# Fitting a minibinder to a tail assembly chaperone

A phenylalanine near the end of the target chain meets side chains from several parts of the starting binder. It belongs to a tail assembly chaperone from Marinobacter sp., possibly just one domain, whose largely helical site mixes greasy patches with charged edges. The binder has 66 residues and three helices.

Target: MTDRDEAVSNVVEGIEEEEKRERGEEQIVTLSTGVELKVSSVPKNFLYAVTSKFERPKVPTYFNEGKGREEENPDDPDYQEALDQYIVEIANASNNVVLLRGTQIERIPEGFPGPDSKEWIEEMEALDLPMINNSRVRYLAWVKGMAAPLDEDITLLMEEIGRLTGVTEADVADAVDRFQR

Starting binder: MSLEEKFQEGVDKIRDIFDKNPGDDEKILKELKKFAKDNKLNKFQLLQLLFVLKGVMSDDDDDDDD

Predicted starting complex, target first:
């Protein structure tokens, strides 16, 4: 290899690094386990799409003898419990979409099992966790159960993804306006 | 407290803001800014809570299809 060839290689490498810098900072989050995830923005319409995937519980009715008609009973305890579970399901799905779309592995510490490792797959099977041939579901389970085991880990990821996404005051105002219609 | 539980509490609090200020977008936005500041939430996290709340409160709007 000549000195000229090495100089050309160094110039090409330098251009690639400058392009990354110009597009914005790479954001690496180091989790409590030492796992490093690269975080990125998540399109806000993914948040809206999540809510459409879940069927709202139906409000039960009773016959109101005083009025002679069927009326809704939103205070029904079983309905309230179903509504609480519906909120949990949407909230969990929203956070899962953000983690799936907003993170990717940058570096795994030496000796730490990755999401596709035999060690992790065997642990999931031993714990009777969902095991499917869907690498996305396997990755999510690994992030939440292995890489980011503390609430602080997940909070840090969400904060950084949110900062990079750059939601504006107008975006919030639009959401509020949609409520008032 | 888990992330999901913290998130659910956030949804409940912003629902209260809407219930106390029906139709008053300016006051709702002011209260949402205060809520986000007090809980150290960025605008993305606030938007997350708003979309979850929209799913809860919007019961029959889909039946008004175009």
């Amino acid at each position: 290899m000549t000195d000229r060839d090495e100089a050309v290689s160094n110039v090409v490498e330098g251009i690639e690094e400058e392009e990354k810098r110009e597009r914005g900072e790479e954001q690496i989050v180091t989790l409590s386990t030492g796992v490093e995830l690269k975080v990125s923005s998540v399109p806000k319409n993914f948040l809206y799409a999540v809510t459409s995937k879940f069927e709202r519980p139906k409000v039960p009715t009773y016959f109101n003898e005083g009025k002679g008609r069927e009326e809704e009973n939103p205070d029904d305890p079983d309905y309230q419990e179903a509504l609480d579970q519906y909120i949990v399901e949407i909230a969990n799905a929203s956070n899962n979409v953000v983690l799936l779309r907003g993170t990717q592995i940058e570096r795994i510490p030496e000796g730490f099992p990755g999401p596709d490792s035999k060690e992790w797959i065997e642990e999931m099977e031993a714990l009777d966790l969902p095991m499917i041939n869907n690498s996305r579901v396997r990755y999510l389970a690994w992030v939440k159960g292995m890489a980011a085991p503390l609430d602080e880990d997940i909070t840090l990821l969400m904060e950084e993804i949110g900062r990079l996404t750059g939601v504006t005051e107008a975006d919030v105002a639009d959401a509020v306006d949609r409520f008032q219609r | 407290m888990s992330l999901e539980e913290k998130f659910q509490e956030g949804v409940d609090k912003i629902r209260d803001i809407f219930d106390k200020n029906p139709g008053d977008d300016e006051k709702i936005l002011k209260e949402l800014k205060k809520f986000a500041k007090d809980n150290k939430l960025n605008k993305f996290q606030l938007l997350q809570l708003l979309f979850v709340l929209k799913g809860v409160m919007s019961d029959d709007d889909d039946d008004d299809d175009d």

The structures here are computed, so every effect on binding is a prediction, not a measurement. Each mutant is built on and compared with the working design, the best so far. Mutated residues are always the binder's, and the residues they touch are the target's.

## Along the third helix

What happens with leucine 3 to lysine, phenylalanine 7 to tryptophan, aspartate 25 to arginine and leucine 47 to tyrosine? Leu3 rests on Asn95, Ile154 and Met158, Phe7 on Ala91, and Leu47 on Lys44 and Val167. Asp25 sits near the like-charged Asp177.

Result: The mutant is a poorer predicted binder, with no reliable pose. Larger rings or a charge among greasy contacts may be responsible.

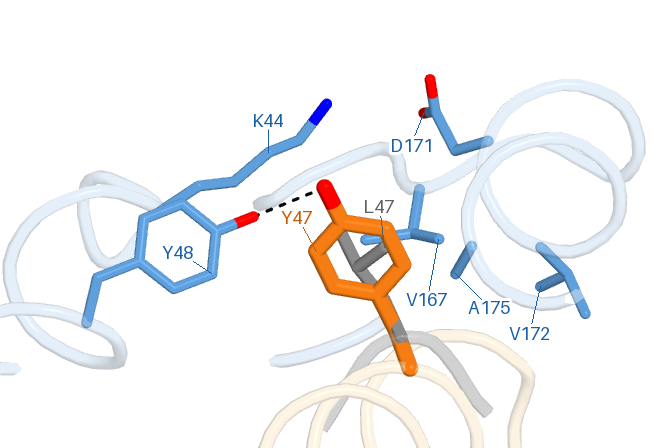
Leucine 47 to tyrosine near target Lys44 and Val167, with the old side chain gray, the new one orange and target residues blue. Throughout, dashed lines are the polar contacts of just the one model drawn; some don't hold up in repeat predictions, and the text doesn't count them.

What about lysine 54 to glutamate? Lys54 lies against Phe179 and hydrogen-bonds to the Arg178 backbone.

Result: Predicted binding is essentially unchanged. Glu54 forms a salt bridge with Arg178, perhaps offset by binder Val56 losing its backbone hydrogen bond to Arg56.

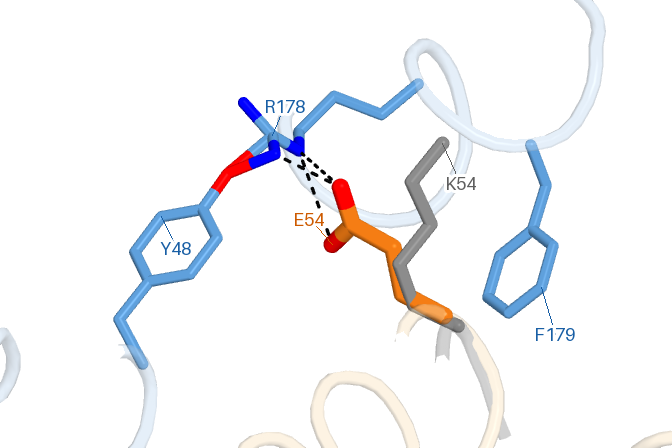
Lysine 54 to glutamate beside target Arg178 and Phe179.

How does glycine 55 to alanine fare? Gly55 hydrogen-bonds to Tyr86 through its backbone.

Result: This is predicted to improve binding and becomes the working design. Ala55 only grazes Thr51, Arg56, Tyr86 and Ile90, so the gain may come from alanine's greater preference for helices.

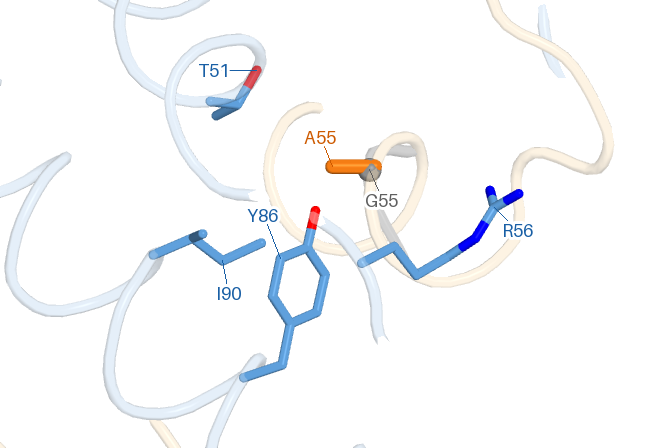
Glycine 55 to alanine among target Thr51, Arg56, Tyr86 and Ile90.

What follows from glutamate 4 to serine, lysine 54 to valine and valine 56 to tyrosine? Glu4 touches Asn92, Lys54 meets Phe179 near the like-charged Arg178, and Val56 contacts Leu83, Tyr86 and Ile87.

Result: The trio is predicted to impair binding. Ser4 hydrogen-bonds to Asn92 and Val54 keeps Phe179, while Tyr56 bonds to Arg56 through its backbone but loses Tyr86. Valine's weak helix preference at 54 or extra bulk at 56 could contribute.

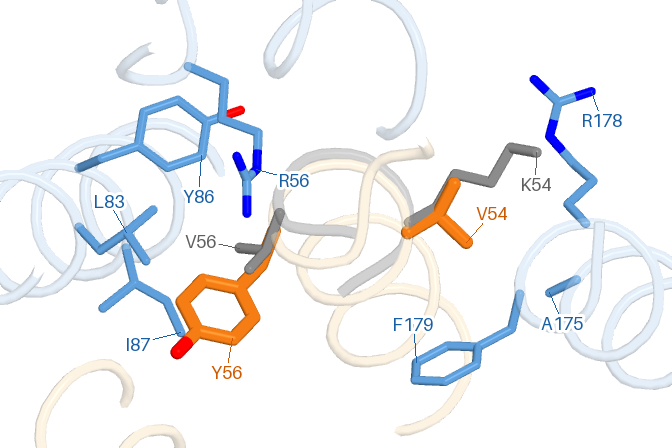
Valine 56 to tyrosine and lysine 54 to valine near target Tyr86, Ile87 and Phe179.

## The Val167 pocket and its surroundings

What do lysine 43 to aspartate and phenylalanine 44 to methionine do? Lys43 lies along Val167, Thr168 and Glu169. Phe44 occupies a pocket including Leu47, Val98, Gly162, Thr165 and Val167.

Result: The mutant is a better predicted binder, and both mutations stay. Asp43 touches Val167 and Val172, and Met44 reaches Ile161. A flexible chain may fit this pocket better than a ring, though neither change is tested alone.

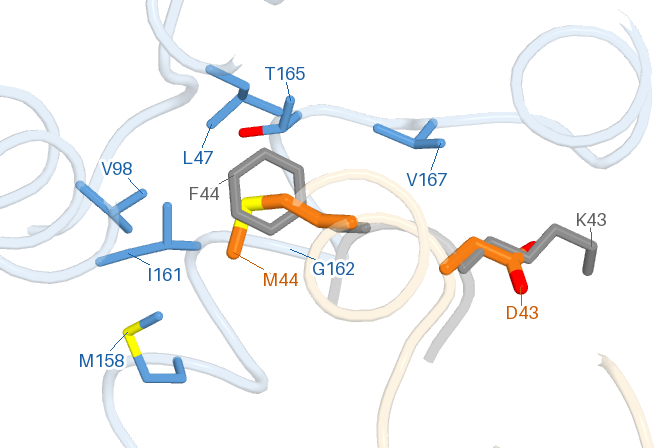
Phenylalanine 44 to methionine and lysine 43 to aspartate near target Val98, Ile161 and Val167.

How about asparagine 42 to tryptophan with leucine 50 to methionine? Asn42, in the loop before the third helix, hydrogen-bonds to the Met158 backbone. Leu50 contacts Val176.

Result: This is a far poorer predicted binder, lacking a dependable pose. Tryptophan may be too large for a spot so close to the target backbone.

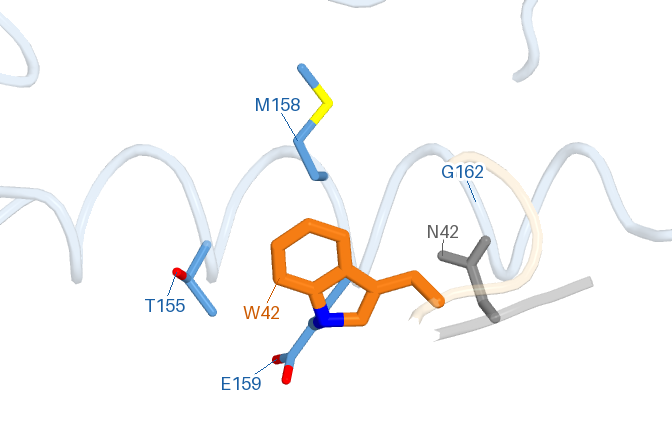
Asparagine 42 to tryptophan near target Met158, Glu159 and Gly162.

What comes of glutamate 4 to glutamine, aspartate 25 to histidine and leucine 47 to glutamate? Glu4 touches Asn92, Asp25 hydrogen-bonds to Gln180 near Asp177, and Leu47 lies against Val167 and Asp171.

Result: These are predicted to impair binding severely, and no convincing pose emerges. Glu47 is a plausible cause, putting negative charge beside Asp171 in place of a greasy contact.

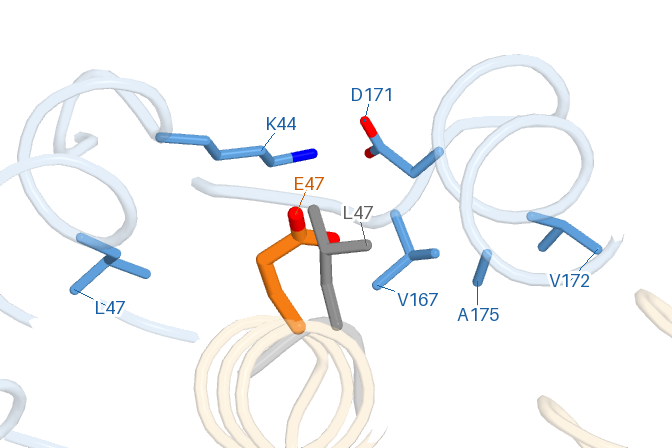
Leucine 47 to glutamate near target Val167 and Asp171.

## The binder's tip and the central contacts

Do serine 2 to leucine and glutamate 4 to methionine change anything? Ser2 brushes Asp151, and Glu4 rests on Asn92.

Result: The mutant is a poorer predicted binder. Leu2 reaches Ile154 and Met4 reaches Val88, but binder Leu3 loses Asn95 and Ile154, and Leu50 loses Val176. The new contacts seem to displace existing ones.

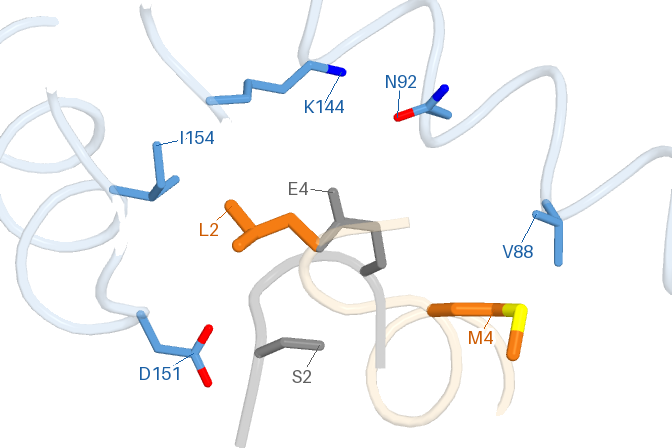
Glutamate 4 to methionine and serine 2 to leucine near target Val88 and Ile154.

What about methionine 44 to tyrosine with glutamine 48 to tyrosine? Met44 fills the Val167 pocket, while Gln48 touches the target's Leu47 and hydrogen-bonds to Ser94 and Asn95.

Result: The pair is predicted to impair binding greatly, leaving no trustworthy pose. The rings probably crowd the center and sacrifice glutamine's hydrogen bonds.

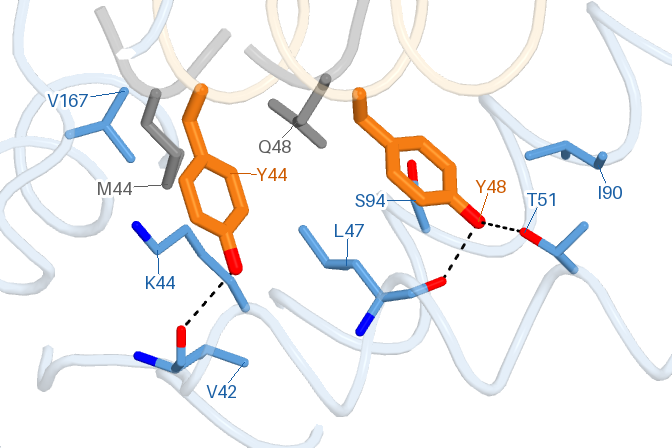
Methionine 44 and glutamine 48 to tyrosine near target Leu47, Ser94 and Val167.

## Around Phe179 and the adjoining patches

How does lysine 54 to glutamate fare alongside methionine 57 to lysine? Both current residues lean on Phe179.

Result: This better predicted binder becomes the working design. Glu54 pairs with Arg178, and Lys57 keeps the Phe179 contact while hydrogen-bonding to its backbone. Glu54 alone was neutral in an earlier background, so Lys57 or the combination may matter.

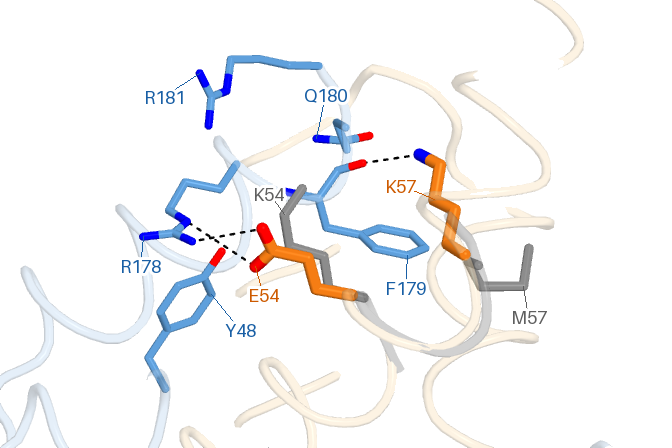
Methionine 57 to lysine and lysine 54 to glutamate beside target Arg178 and Phe179.

What happens with methionine 44 to phenylalanine and valine 52 to threonine? Met44 contacts Ile161 in its pocket, and Val52 touches Ile90 and Ala91.

Result: They are predicted to impair binding. Phe44 trades Ile161 for the target's Leu47, and Thr52 loses Ala91. This fits a preference for methionine at 44, although a hydroxyl in a greasy patch could also explain it.

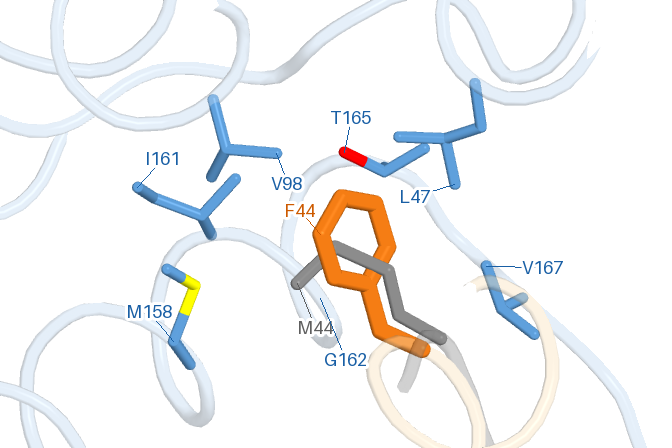
Methionine 44 to phenylalanine near target Leu47, Ile161 and Val167.

What about aspartate 24 to phenylalanine and aspartate 60 to tyrosine? These loop residues only skim Gln180 and Val59, respectively.

Result: The mutant is a much poorer predicted binder. Phe24 and Tyr60 merely graze Gln180 and Glu72, which does not explain the drop. Elsewhere, binder Ile28 and Leu29 lose Val176 and Val172, suggesting that the second helix shifts.

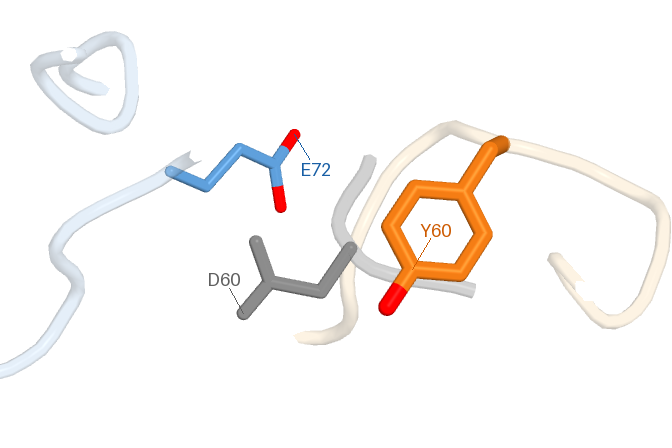
Aspartate 60 to tyrosine near target Glu72, with the old binder laid onto the new pose.

What do aspartate 25 to lysine, phenylalanine 51 to isoleucine and leucine 53 to alanine bring? Asp25 bonds to Gln180 near Asp177, Phe51 touches the target's Leu47 and Tyr48, and Leu53 meets Phe179.

Result: Together they are predicted to improve binding and are carried forward. Ile51 and Ala53 keep the same partners with less bulk, while Lys25 touches Ala173 and forms a salt bridge with Asp177. Turning repulsion into attraction may help, though Arg25 did not rescue an earlier mutant.

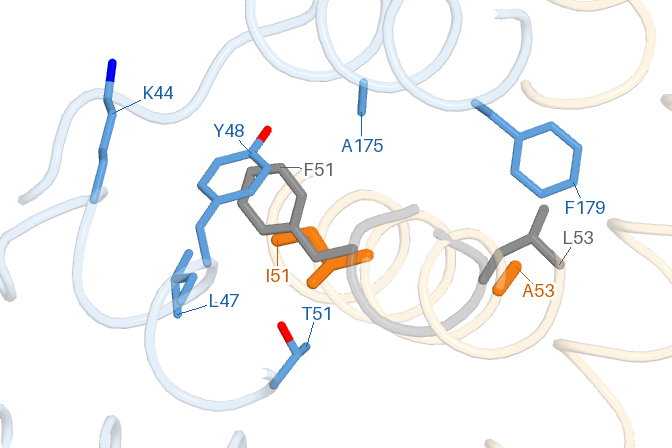
Phenylalanine 51 to isoleucine and leucine 53 to alanine near target Leu47, Tyr48 and Phe179.

## The rim and the Ile87 patch

What follows from methionine 1 to isoleucine, glutamate 4 to asparagine, glycine 23 to serine and aspartate 43 to glutamate? Met1 has no stable partner, Glu4 touches Val88 and Asn92, Gly23 grazes Gln180, and Asp43 skims the stretch around Val167.

Result: Predicted binding holds level. Asn4 hydrogen-bonds to Asn92 but loses Val88, Glu43 touches Val167, and Ile1 and Ser23 make little or no contact. Small gains and losses may cancel.

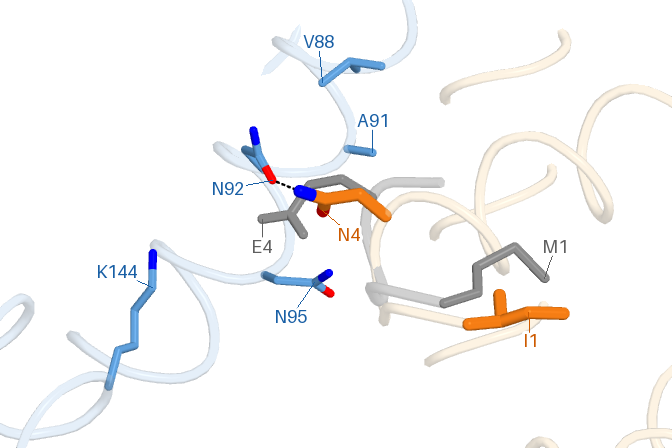
Glutamate 4 to asparagine and methionine 1 to isoleucine near target Val88 and Asn92.

Does leucine 3 to isoleucine matter? Leu3 now just brushes Asn95.

Result: The mutant is a comparable predicted binder. Ile3 only grazes Asp151, so neither shape seems to contribute much here.

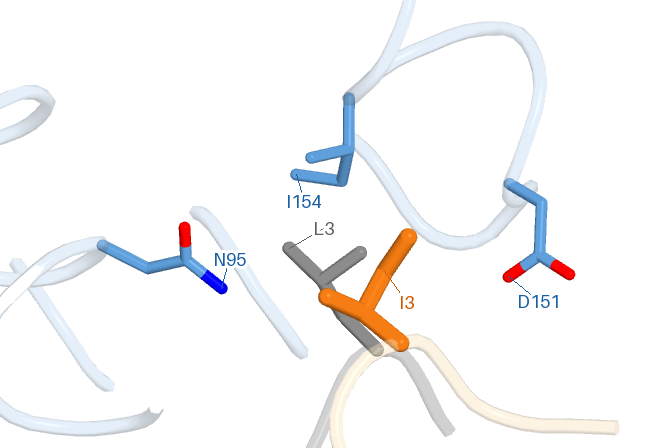
Leucine 3 to isoleucine near target Asn95 and Asp151.

How about aspartate 12 to tyrosine with aspartate 59 to glycine? Asp12 has no lasting contact, and Asp59 rests on Arg56.

Result: Predicted binding stays about the same. Tyr12 hydrogen-bonds to Asp84 and touches Ile87, possibly balanced by Gly59 giving up most of the Arg56 contact.

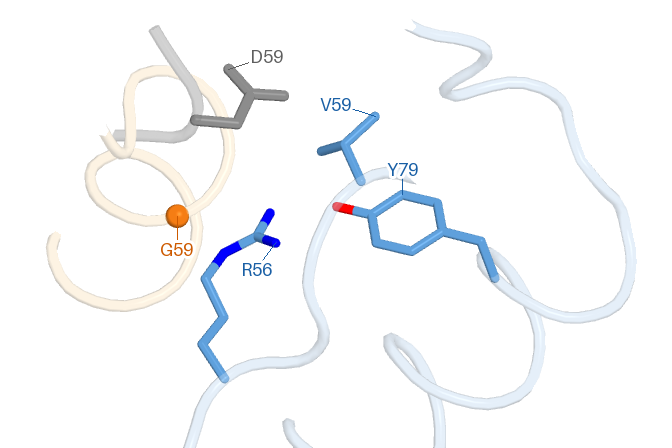
Aspartate 59 to glycine beside target Arg56.

What comes of glutamine 8 to methionine, aspartate 43 to lysine, valine 56 to alanine and serine 58 to proline? Gln8 touches Ile87, and Asp43 skims Val167 and its neighbors. Val56 contacts Leu83, Tyr86 and Ile87, with a backbone hydrogen bond to Arg56. Ser58 has no regular partner.

Result: The mutant is a better predicted binder and becomes the working design. Met8 covers Ile87 and Val88, Lys43 again lies along Val167, Thr168 and Glu169, Ala56 keeps only Ile87, and Pro58 stays clear. Broader packing at 8 and 43 may help, but no mutation is isolated.

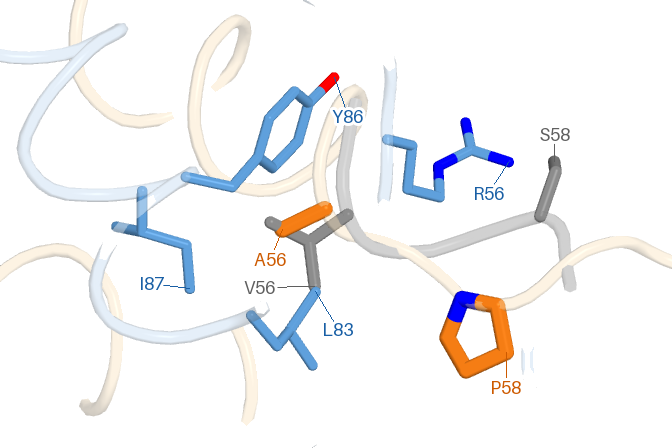
Valine 56 to alanine and serine 58 to proline near target Arg56, Tyr86 and Ile87.

## What the target wants

That mutant is the best overall, a far better predicted binder than the start, with a confidently modeled interface.

Final binder: MSLEEKFMEGVDKIRDIFDKNPGDKEKILKELKKFAKDNKLNKMQLLQLLIVAEAAKPDDDDDDDD

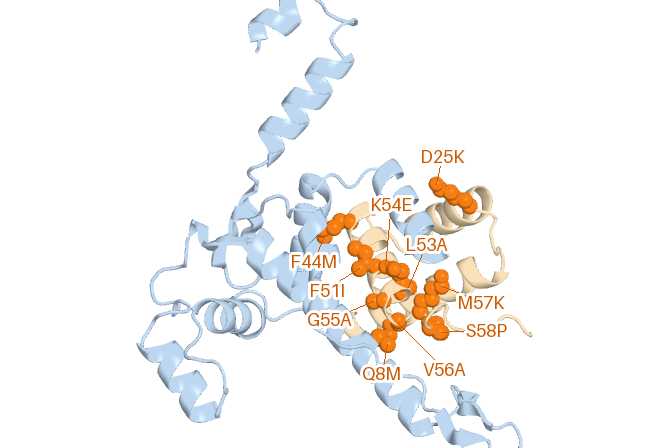
The final complex, with the target pale blue, the binder pale orange and side chains that differ from the start as orange spheres.

The predictions favor a third helix with moderately sized hydrophobic residues: binder Met44 in the Val167 pocket, Leu47 against Val167, Ile51 against Tyr48 and Val52 against Ile90. Alanine suits 55, the only gain traced to a single mutation, and is accommodated at 53 and 56. Binder Met8 covers Ile87 and Val88, while Phe18, Ile28 and Leu29 cover Val176.

The favored polar residues each have a partner. Binder Asn42 and Gln48 hydrogen-bond to the Met158 backbone and to Ser94 and Asn95. Binder Lys25, Glu54 and Asp59 pair with Asp177, Arg178 and Arg56, and Lys57 bonds to the Phe179 backbone.

With the caveat that these changes came in groups, the predictions argue against large rings at binder positions 42, 44, 47, 48 and 56, an acid at 47, and aromatic replacements for the loop aspartates at 24 and 60.